The starting design is a 64-residue minibinder that lays its first helix along a largely helical face of a UPF0149 family protein from Pasteurellaceae, with its third strand resting alongside.

Target: MMTMMDSNPLTEDELEELDQLILEYASEEDDRGIYSLVELDGFLTAILSSPTLIQPSQWLPRLWGYQEPQWKNKKALERYLDLIFRYYNELIDRLNRGKGVYYAQFEIRDFGDGEFFISEDWCITYMYGIELAGIQQLPKDIQPELDLIKYYSTLVEQPNEITNEELNRQAEKIENAALKIYQYVKDNLYKP

Starting binder: MTVDEAKIVFKVIKKYLSPGRKLDYTKRKEKDEDDPDILWLEGSIYNEDSGEIEMTFRWAVTED

Modelled complex:
């Protein structure tokens, strides 16, 4: 896909707007699409880590679980797409800059003890992207990183006594794994 | 997606193309003996200077 030349990243208000639009146009069917900015980030990170270029005509319908929404009007569709593609380009930039700049957009919660990350929904949609890319497995050098993300995508429940610190360590490992996969594929496997 | 909606997709994609790239698209009807015809909006992204096609893709669309 094209390299983006966008020097105008999304503002915090625009990120909130995107999160709301994703939910507004989300599929109501059992074939689950993307329901939040967290889920978009997970999905697109995997799409961008594909050895082959995954085109917008392939990944855009997946956002809606292949159940195209009824757009309010043409301006609404254009705004939705504008924010989606700006986010896509921002994510490419974060991934290319790598360690120190890259971060995964995990869900943040606070039950009174300070903020901590929840990473499972991110991992679930990351695996949606892996599936769309047709990836059954990666080379043995990098497969453990994919296995880590897959494990958390299928995790039904955290232990009752898990601490915020432990959840944050999980998130850090998942984030590092995602970046390593992206870099490995880009350096070793990518065929445009 | 209607024809007009797919054109908006292409408009946004064009907005974010790398310098020196262009996107062109055409509407094409695919005939089928047993099923309803499929209407496509087919596009190519190409290098403007060399003419090299770097990507092709398509959307199934309906008339507005």

Binder Ile8, Val9, Val12 and Ile13 cover a hydrophobic patch around target Leu77, Leu81 and Phe85, bordered by salt bridges. On the strand, binder Met55, Phe57 and Trp59 meet the target between Leu53 and Pro61. All structures and outcomes here come from computation, not measurement. Replacements are always in the binder, and each variant is compared with its parent, the best design so far.

## Variant 1

What does p.Leu17Ser/p.Met55Leu do?

Prediction: The variant is far less likely to bind, by the model. In the parent, binder Leu17 grazes target Thr3, and binder Met55 rests against target Leu53 and Gln55. The variant cannot be placed reliably, and neither replacement can be singled out.

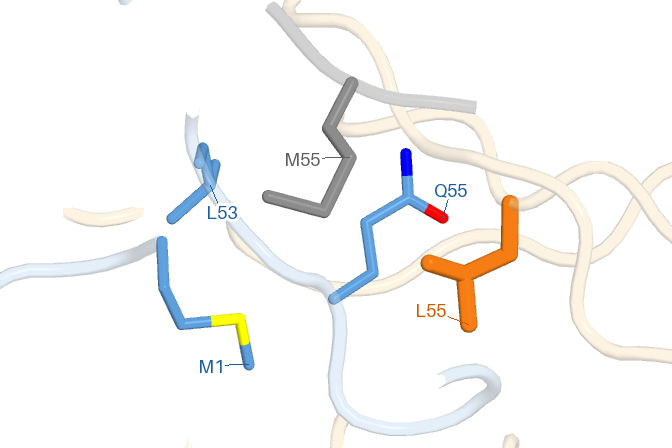
p.Met55Leu near target Met1, Leu53 and Gln55, overlaid on the parent's pose, with the old side chain gray, the new orange and target residues blue. Only one of the repeated predictions is pictured each time, with dashes for its possible hydrogen bonds; the text goes by what most predictions agree on, which may be fewer bonds.

## Variant 2

How does p.Tyr16Ile/p.Leu17Tyr fare?

Prediction: It is predicted to bind far worse. Binder Tyr16 hydrogen-bonds to target Asp82 and lies against target Phe85 and Arg86. Isoleucine cannot make that bond, which may contribute, but there is no dependable pose to inspect.

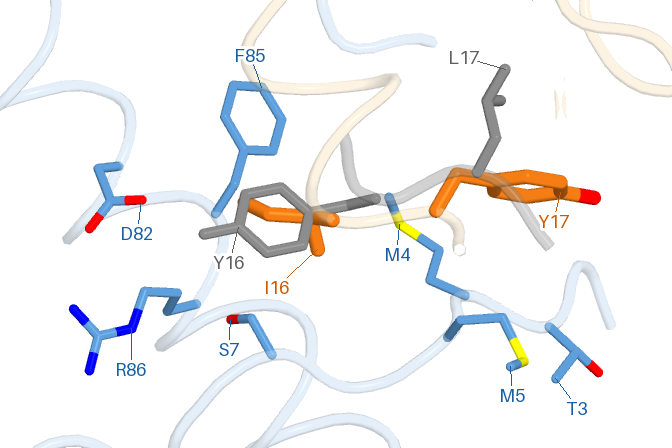
p.Tyr16Ile/p.Leu17Tyr with target Thr3, Asp82, Phe85 and Arg86.

## Variant 3

What follows from p.Met1Gln?

Prediction: This replacement is expected to reduce affinity greatly. Binder Met1 leans on target Glu68 and hydrogen-bonds to it through the backbone. Glutamine retains that backbone, suggesting the side chain matters, though the variant's placement is uncertain.

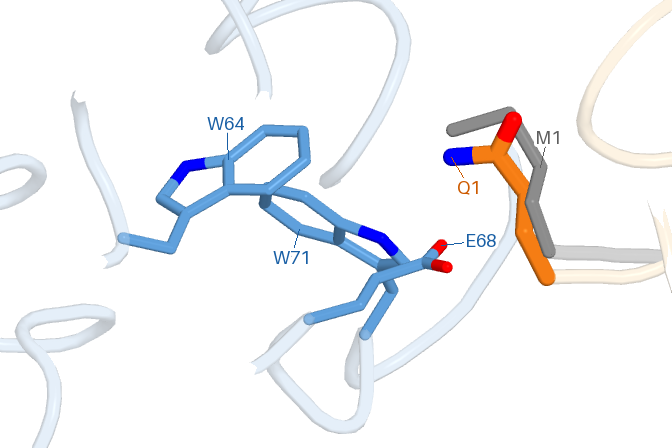
p.Met1Gln overlaid on the parent's pose, near target Trp64, Glu68 and Trp71.

## Variant 4

How does p.Glu5Ile affect binding?

Prediction: It is predicted to weaken binding. Isoleucine removes a negative charge near target Glu68, keeps contact with target Leu77 and also meets target Glu68 and Trp71. However, binder Met1 loses its packing against target Glu68, which may outweigh those gains.

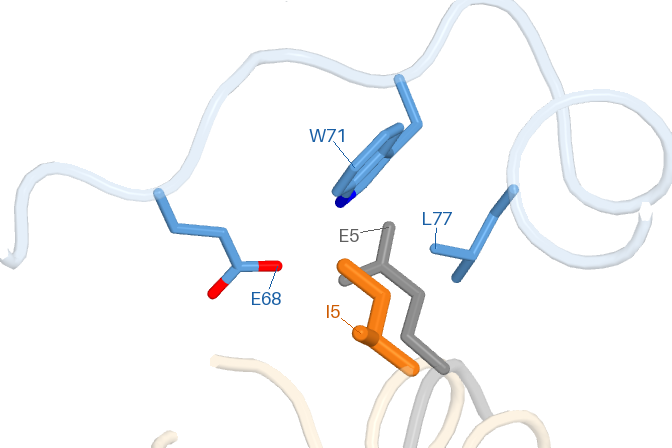
p.Glu5Ile beside target Glu68, Trp71 and Leu77.

## Variant 5

What happens with p.Tyr16His/p.Phe57Met?

Prediction: The variant is predicted to bind far better and becomes the parent. Binder His16 preserves the hydrogen bond to target Asp82 and contact with target Arg86, adding a backbone bond to target Asp6. Binder Met57 lies on target Pro56, whereas phenylalanine meets target Gln55. A smaller polar ring and a flexible nonpolar chain may fit more easily, but their contributions cannot be separated.

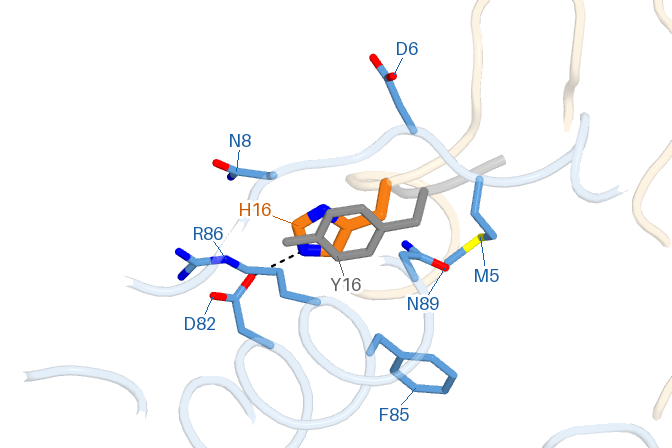
p.Tyr16His among target Asp6, Asp82, Phe85, Arg86 and Asn89.

## Variant 6

What does p.Ser18Tyr do?

Prediction: It is predicted to improve binding and is carried forward. Binder Ser18 engages target Thr3, Met4 and Met5, while tyrosine has no lasting contact. The benefit may be indirect: binder Ile13 now reaches target Pro56, and binder His16 gains target Phe85 and a backbone hydrogen bond to target Asn89.

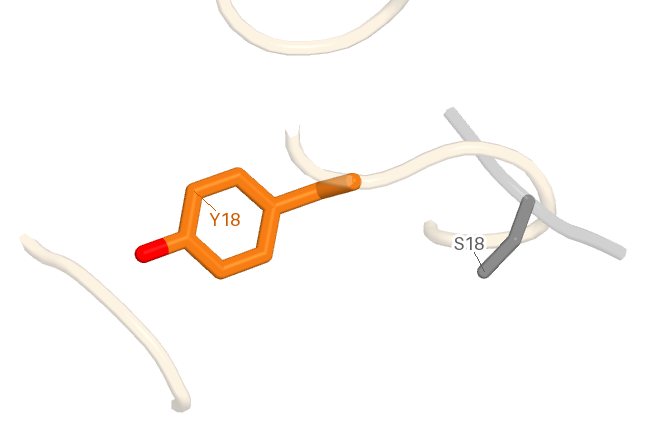
p.Ser18Tyr, with the earlier binder overlaid on the new pose and no target residue close enough to draw.

## Variant 7

How does p.Lys15Gln/p.Leu17Val compare?

Prediction: The pair is expected to reduce affinity. Neutral Gln15 gives up the binder's salt bridge to target Asp82. Binder Leu17 spans target Phe85 and Tyr88 in this parent, but the shorter valine reaches only the former. Either loss could matter.

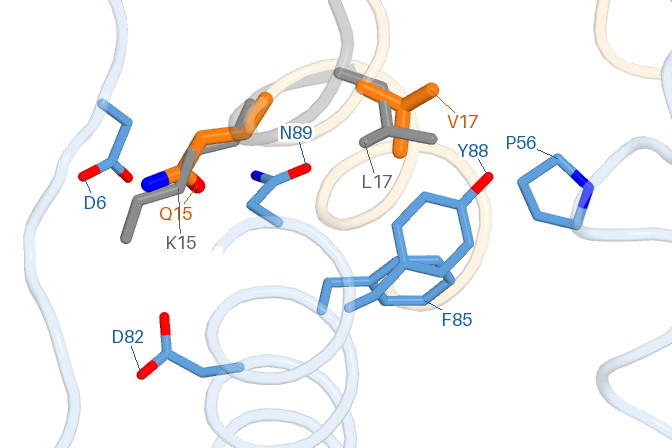
p.Lys15Gln/p.Leu17Val near target Asp82, Phe85 and Tyr88.

## Variant 8

What follows from p.Asp35Gly/p.Val61Ile?

Prediction: Predicted binding is essentially unchanged, and the parent stays. Both positions lie in binder loops without persistent target contacts, before or after replacement.

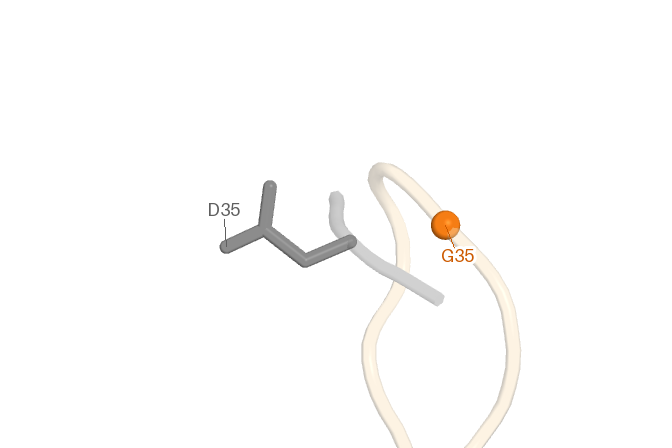
p.Asp35Gly, with no target residue close enough to draw.

## Variant 9

How does p.Ile8Val/p.Leu17Ile fare?

Prediction: By the model, it is less likely to bind. Both helix positions keep their partners, although binder Asp4 no longer nestles against target Lys74. Smaller size at position 8 or different branching at 17 may loosen the fit; the contacts explain little more.

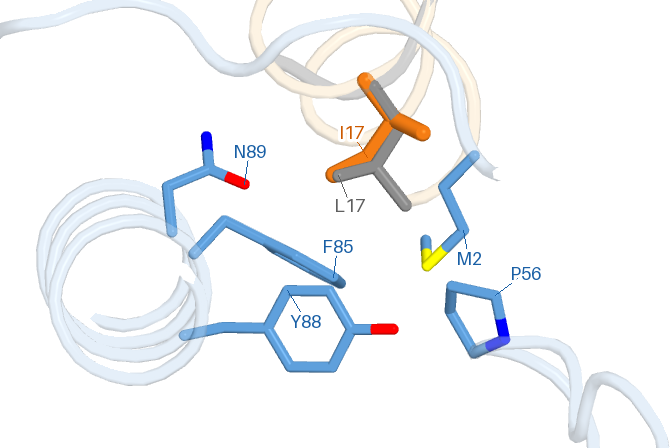
p.Leu17Ile near target Pro56, Phe85, Tyr88 and Asn89.

## Variant 10

What happens with p.Asp4Ala/p.Leu17Val?

Prediction: These replacements are predicted to impair binding. Alanine removes the salt bridge to target Lys74, and valine again falls short of target Tyr88. Binder Trp59 also loses the hydrogen bond it makes to target Glu68 in the parent, so several causes are possible.

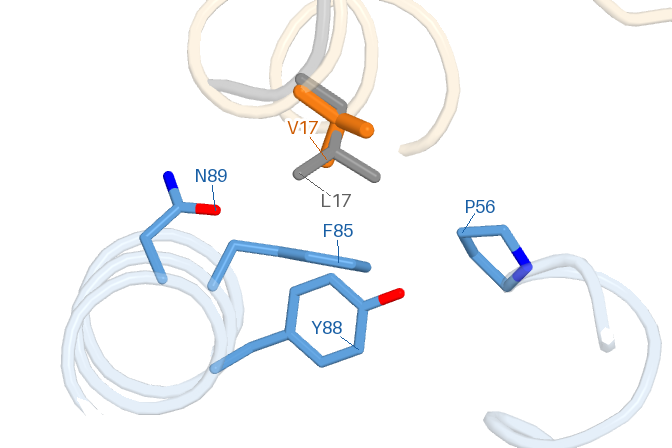
p.Leu17Val near target Pro56, Phe85, Tyr88 and Asn89.

## Variant 11

What does p.Ile8Val/p.Tyr18Ser do?

Prediction: The variant is predicted to bind worse. Binder Val8 keeps isoleucine's partners, while the restored serine hydrogen-bonds to the backbone of target Thr3 and Met5. The pose shifts, and binder Leu17 leaves target Phe85 and Tyr88. Serine may encourage a less favorable seating, consistent with variant 6, though valine may also contribute.

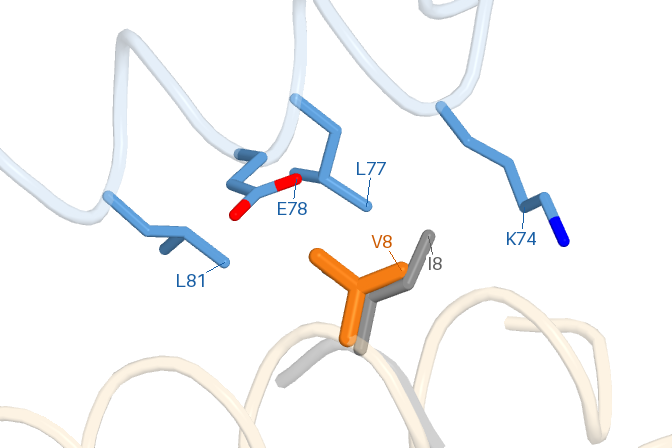
p.Ile8Val among target Lys74, Leu77, Glu78 and Leu81.

## Variant 12

How does p.His16Leu/p.Met55Asn affect binding?

Prediction: It is predicted to weaken binding sharply. Leucine stays against target Phe85 and Arg86 but cannot hydrogen-bond to target Asp82, which also loses its salt bridge with binder Lys15. Asparagine trades methionine's packing against target Gln55 and Pro56 for a hydrogen bond to the former. Lost polar pairing and lost nonpolar contact could both be costly.

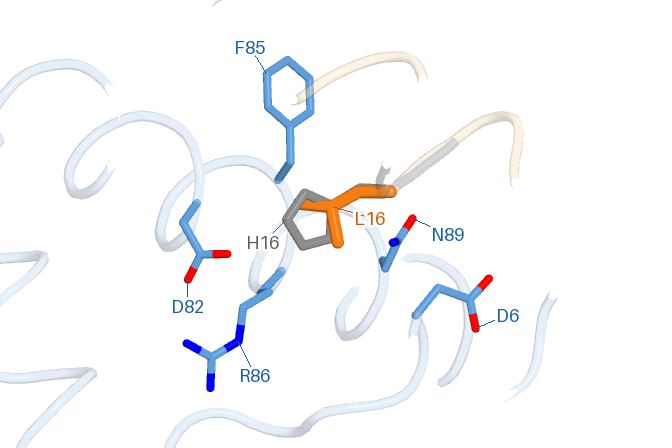
p.His16Leu among target Asp82, Phe85, Arg86 and Asn89.

## Variant 13

How does p.Ile45Val compare?

Prediction: Affinity is expected to stay about the same, so the parent is retained. On the binder's second strand, neither side chain steadily touches the target. A new contact between binder Leu17 and target Pro56 brings no evident benefit.

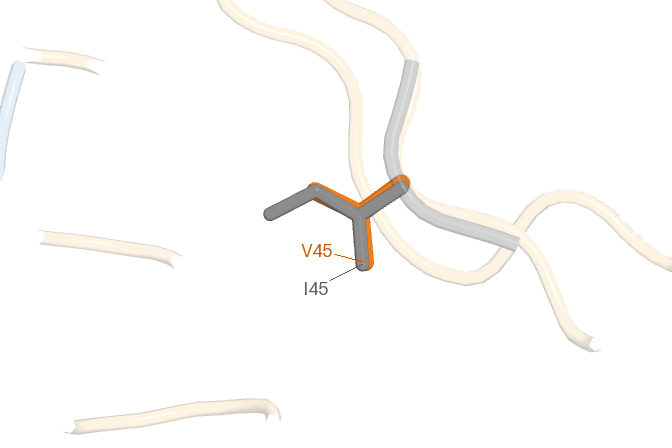
p.Ile45Val, with no target residue close enough to draw.

## Variant 14

What follows from p.Ile8His?

Prediction: The model makes binding far less likely. Binder Ile8 sits among target Lys74, Leu77 and Glu78. A polar ring probably suits the leucine and its neighbors' hydrocarbon stems poorly, though no trustworthy pose emerges to confirm this.

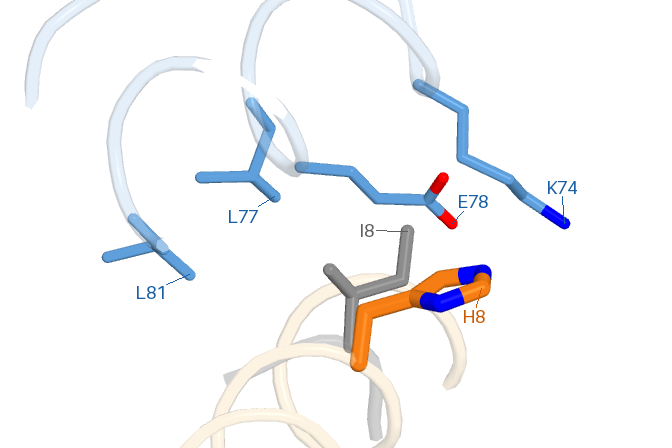
p.Ile8His with target Lys74, Leu77, Glu78 and Leu81.

## Variant 15

What happens with p.Asp4Glu/p.His16Ser?

Prediction: Together they are expected to reduce affinity. Glutamate still touches target Lys74 but loses the salt bridge despite keeping the charge. Serine loses the bond to target Asp82 and contact with target Arg86. Side-chain length may matter at either position.

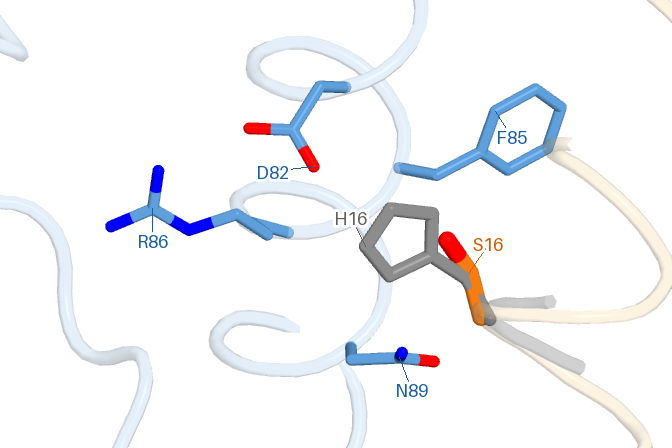
p.His16Ser near target Asp82, Phe85, Arg86 and Asn89.

## Variant 16

How does p.Met1Val/p.Glu5Ser fare?

Prediction: It is predicted to bind much worse. Valine preserves methionine's contacts with target Glu68, but serine only brushes target Leu77, where glutamate rests. Binder Trp59 also loses its bond to target Glu68. These losses may not explain the whole drop.

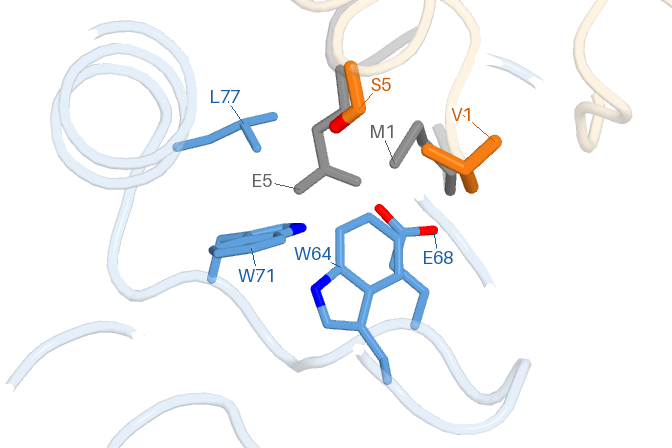
p.Met1Val/p.Glu5Ser near target Trp64, Glu68, Trp71 and Leu77.

## Variant 17

What does p.Val12Tyr do?

Prediction: This replacement is predicted to impair binding. Binder Val12 rests on target Leu81. Tyrosine adds contact with target Leu77 and a hydrogen bond to target Glu68, but in a different pose, suggesting that its ring is too bulky for the parent's arrangement.

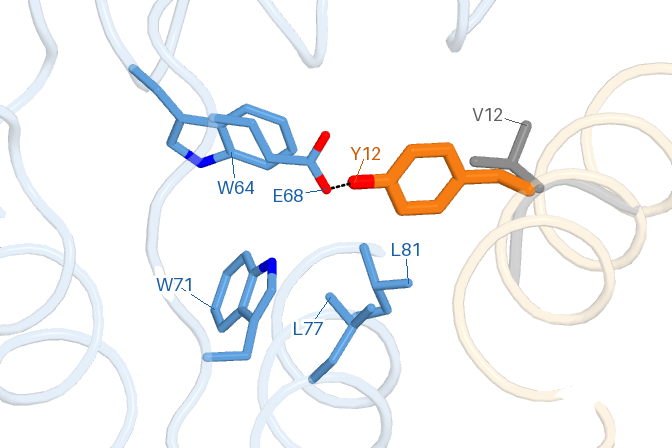
p.Val12Tyr near target Glu68, Leu77 and Leu81, with the parent overlaid on the new pose.

## What the predictions favor

The best design is variant 6, carrying p.Tyr16His/p.Ser18Tyr/p.Phe57Met, and it is predicted to bind far better than the start.

Final binder: MTVDEAKIVFKVIKKHLYPGRKLDYTKRKEKDEDDPDILWLEGSIYNEDSGEIEMTMRWAVTED

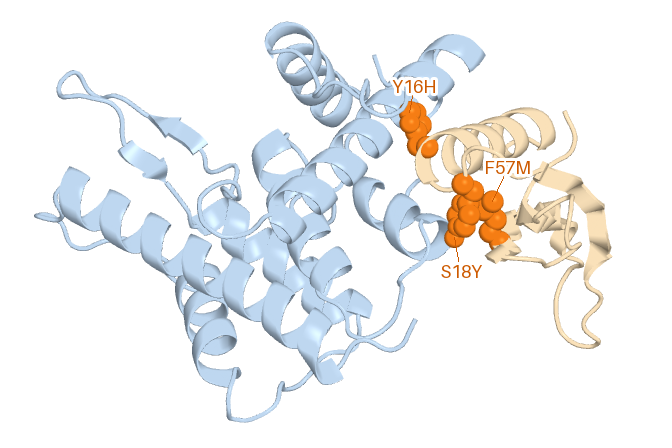
The final complex, with the target pale blue, the binder pale orange and side chains that differ from the start as orange spheres.

The predictions favor an aliphatic helix face, with binder Ile8, Val9, Val12, Ile13 and Leu17 covering target Leu77, Leu81, Phe85 and Tyr88. Around it, they favor polar partners of suitable reach: binder Asp4 for target Lys74, and binder Lys15 and His16 for target Asp82. Binder Met1 and Trp59 engage target Glu68, with the tryptophan also covering target Leu60, Pro61 and Trp64, while binder Met55 lies over target Gln55 and Pro56.

In the binder, tyrosine is preferred to serine at position 18, and glutamate to isoleucine at 5; Met57 is supported only together with His16. The predictions argue against glutamine at 1, a polar ring at 8 and a bulky ring at 12. Less directly, from paired replacements, they discourage shortening or rebranching binder Leu17 and giving up the polar bonds to target Lys74 and Asp82.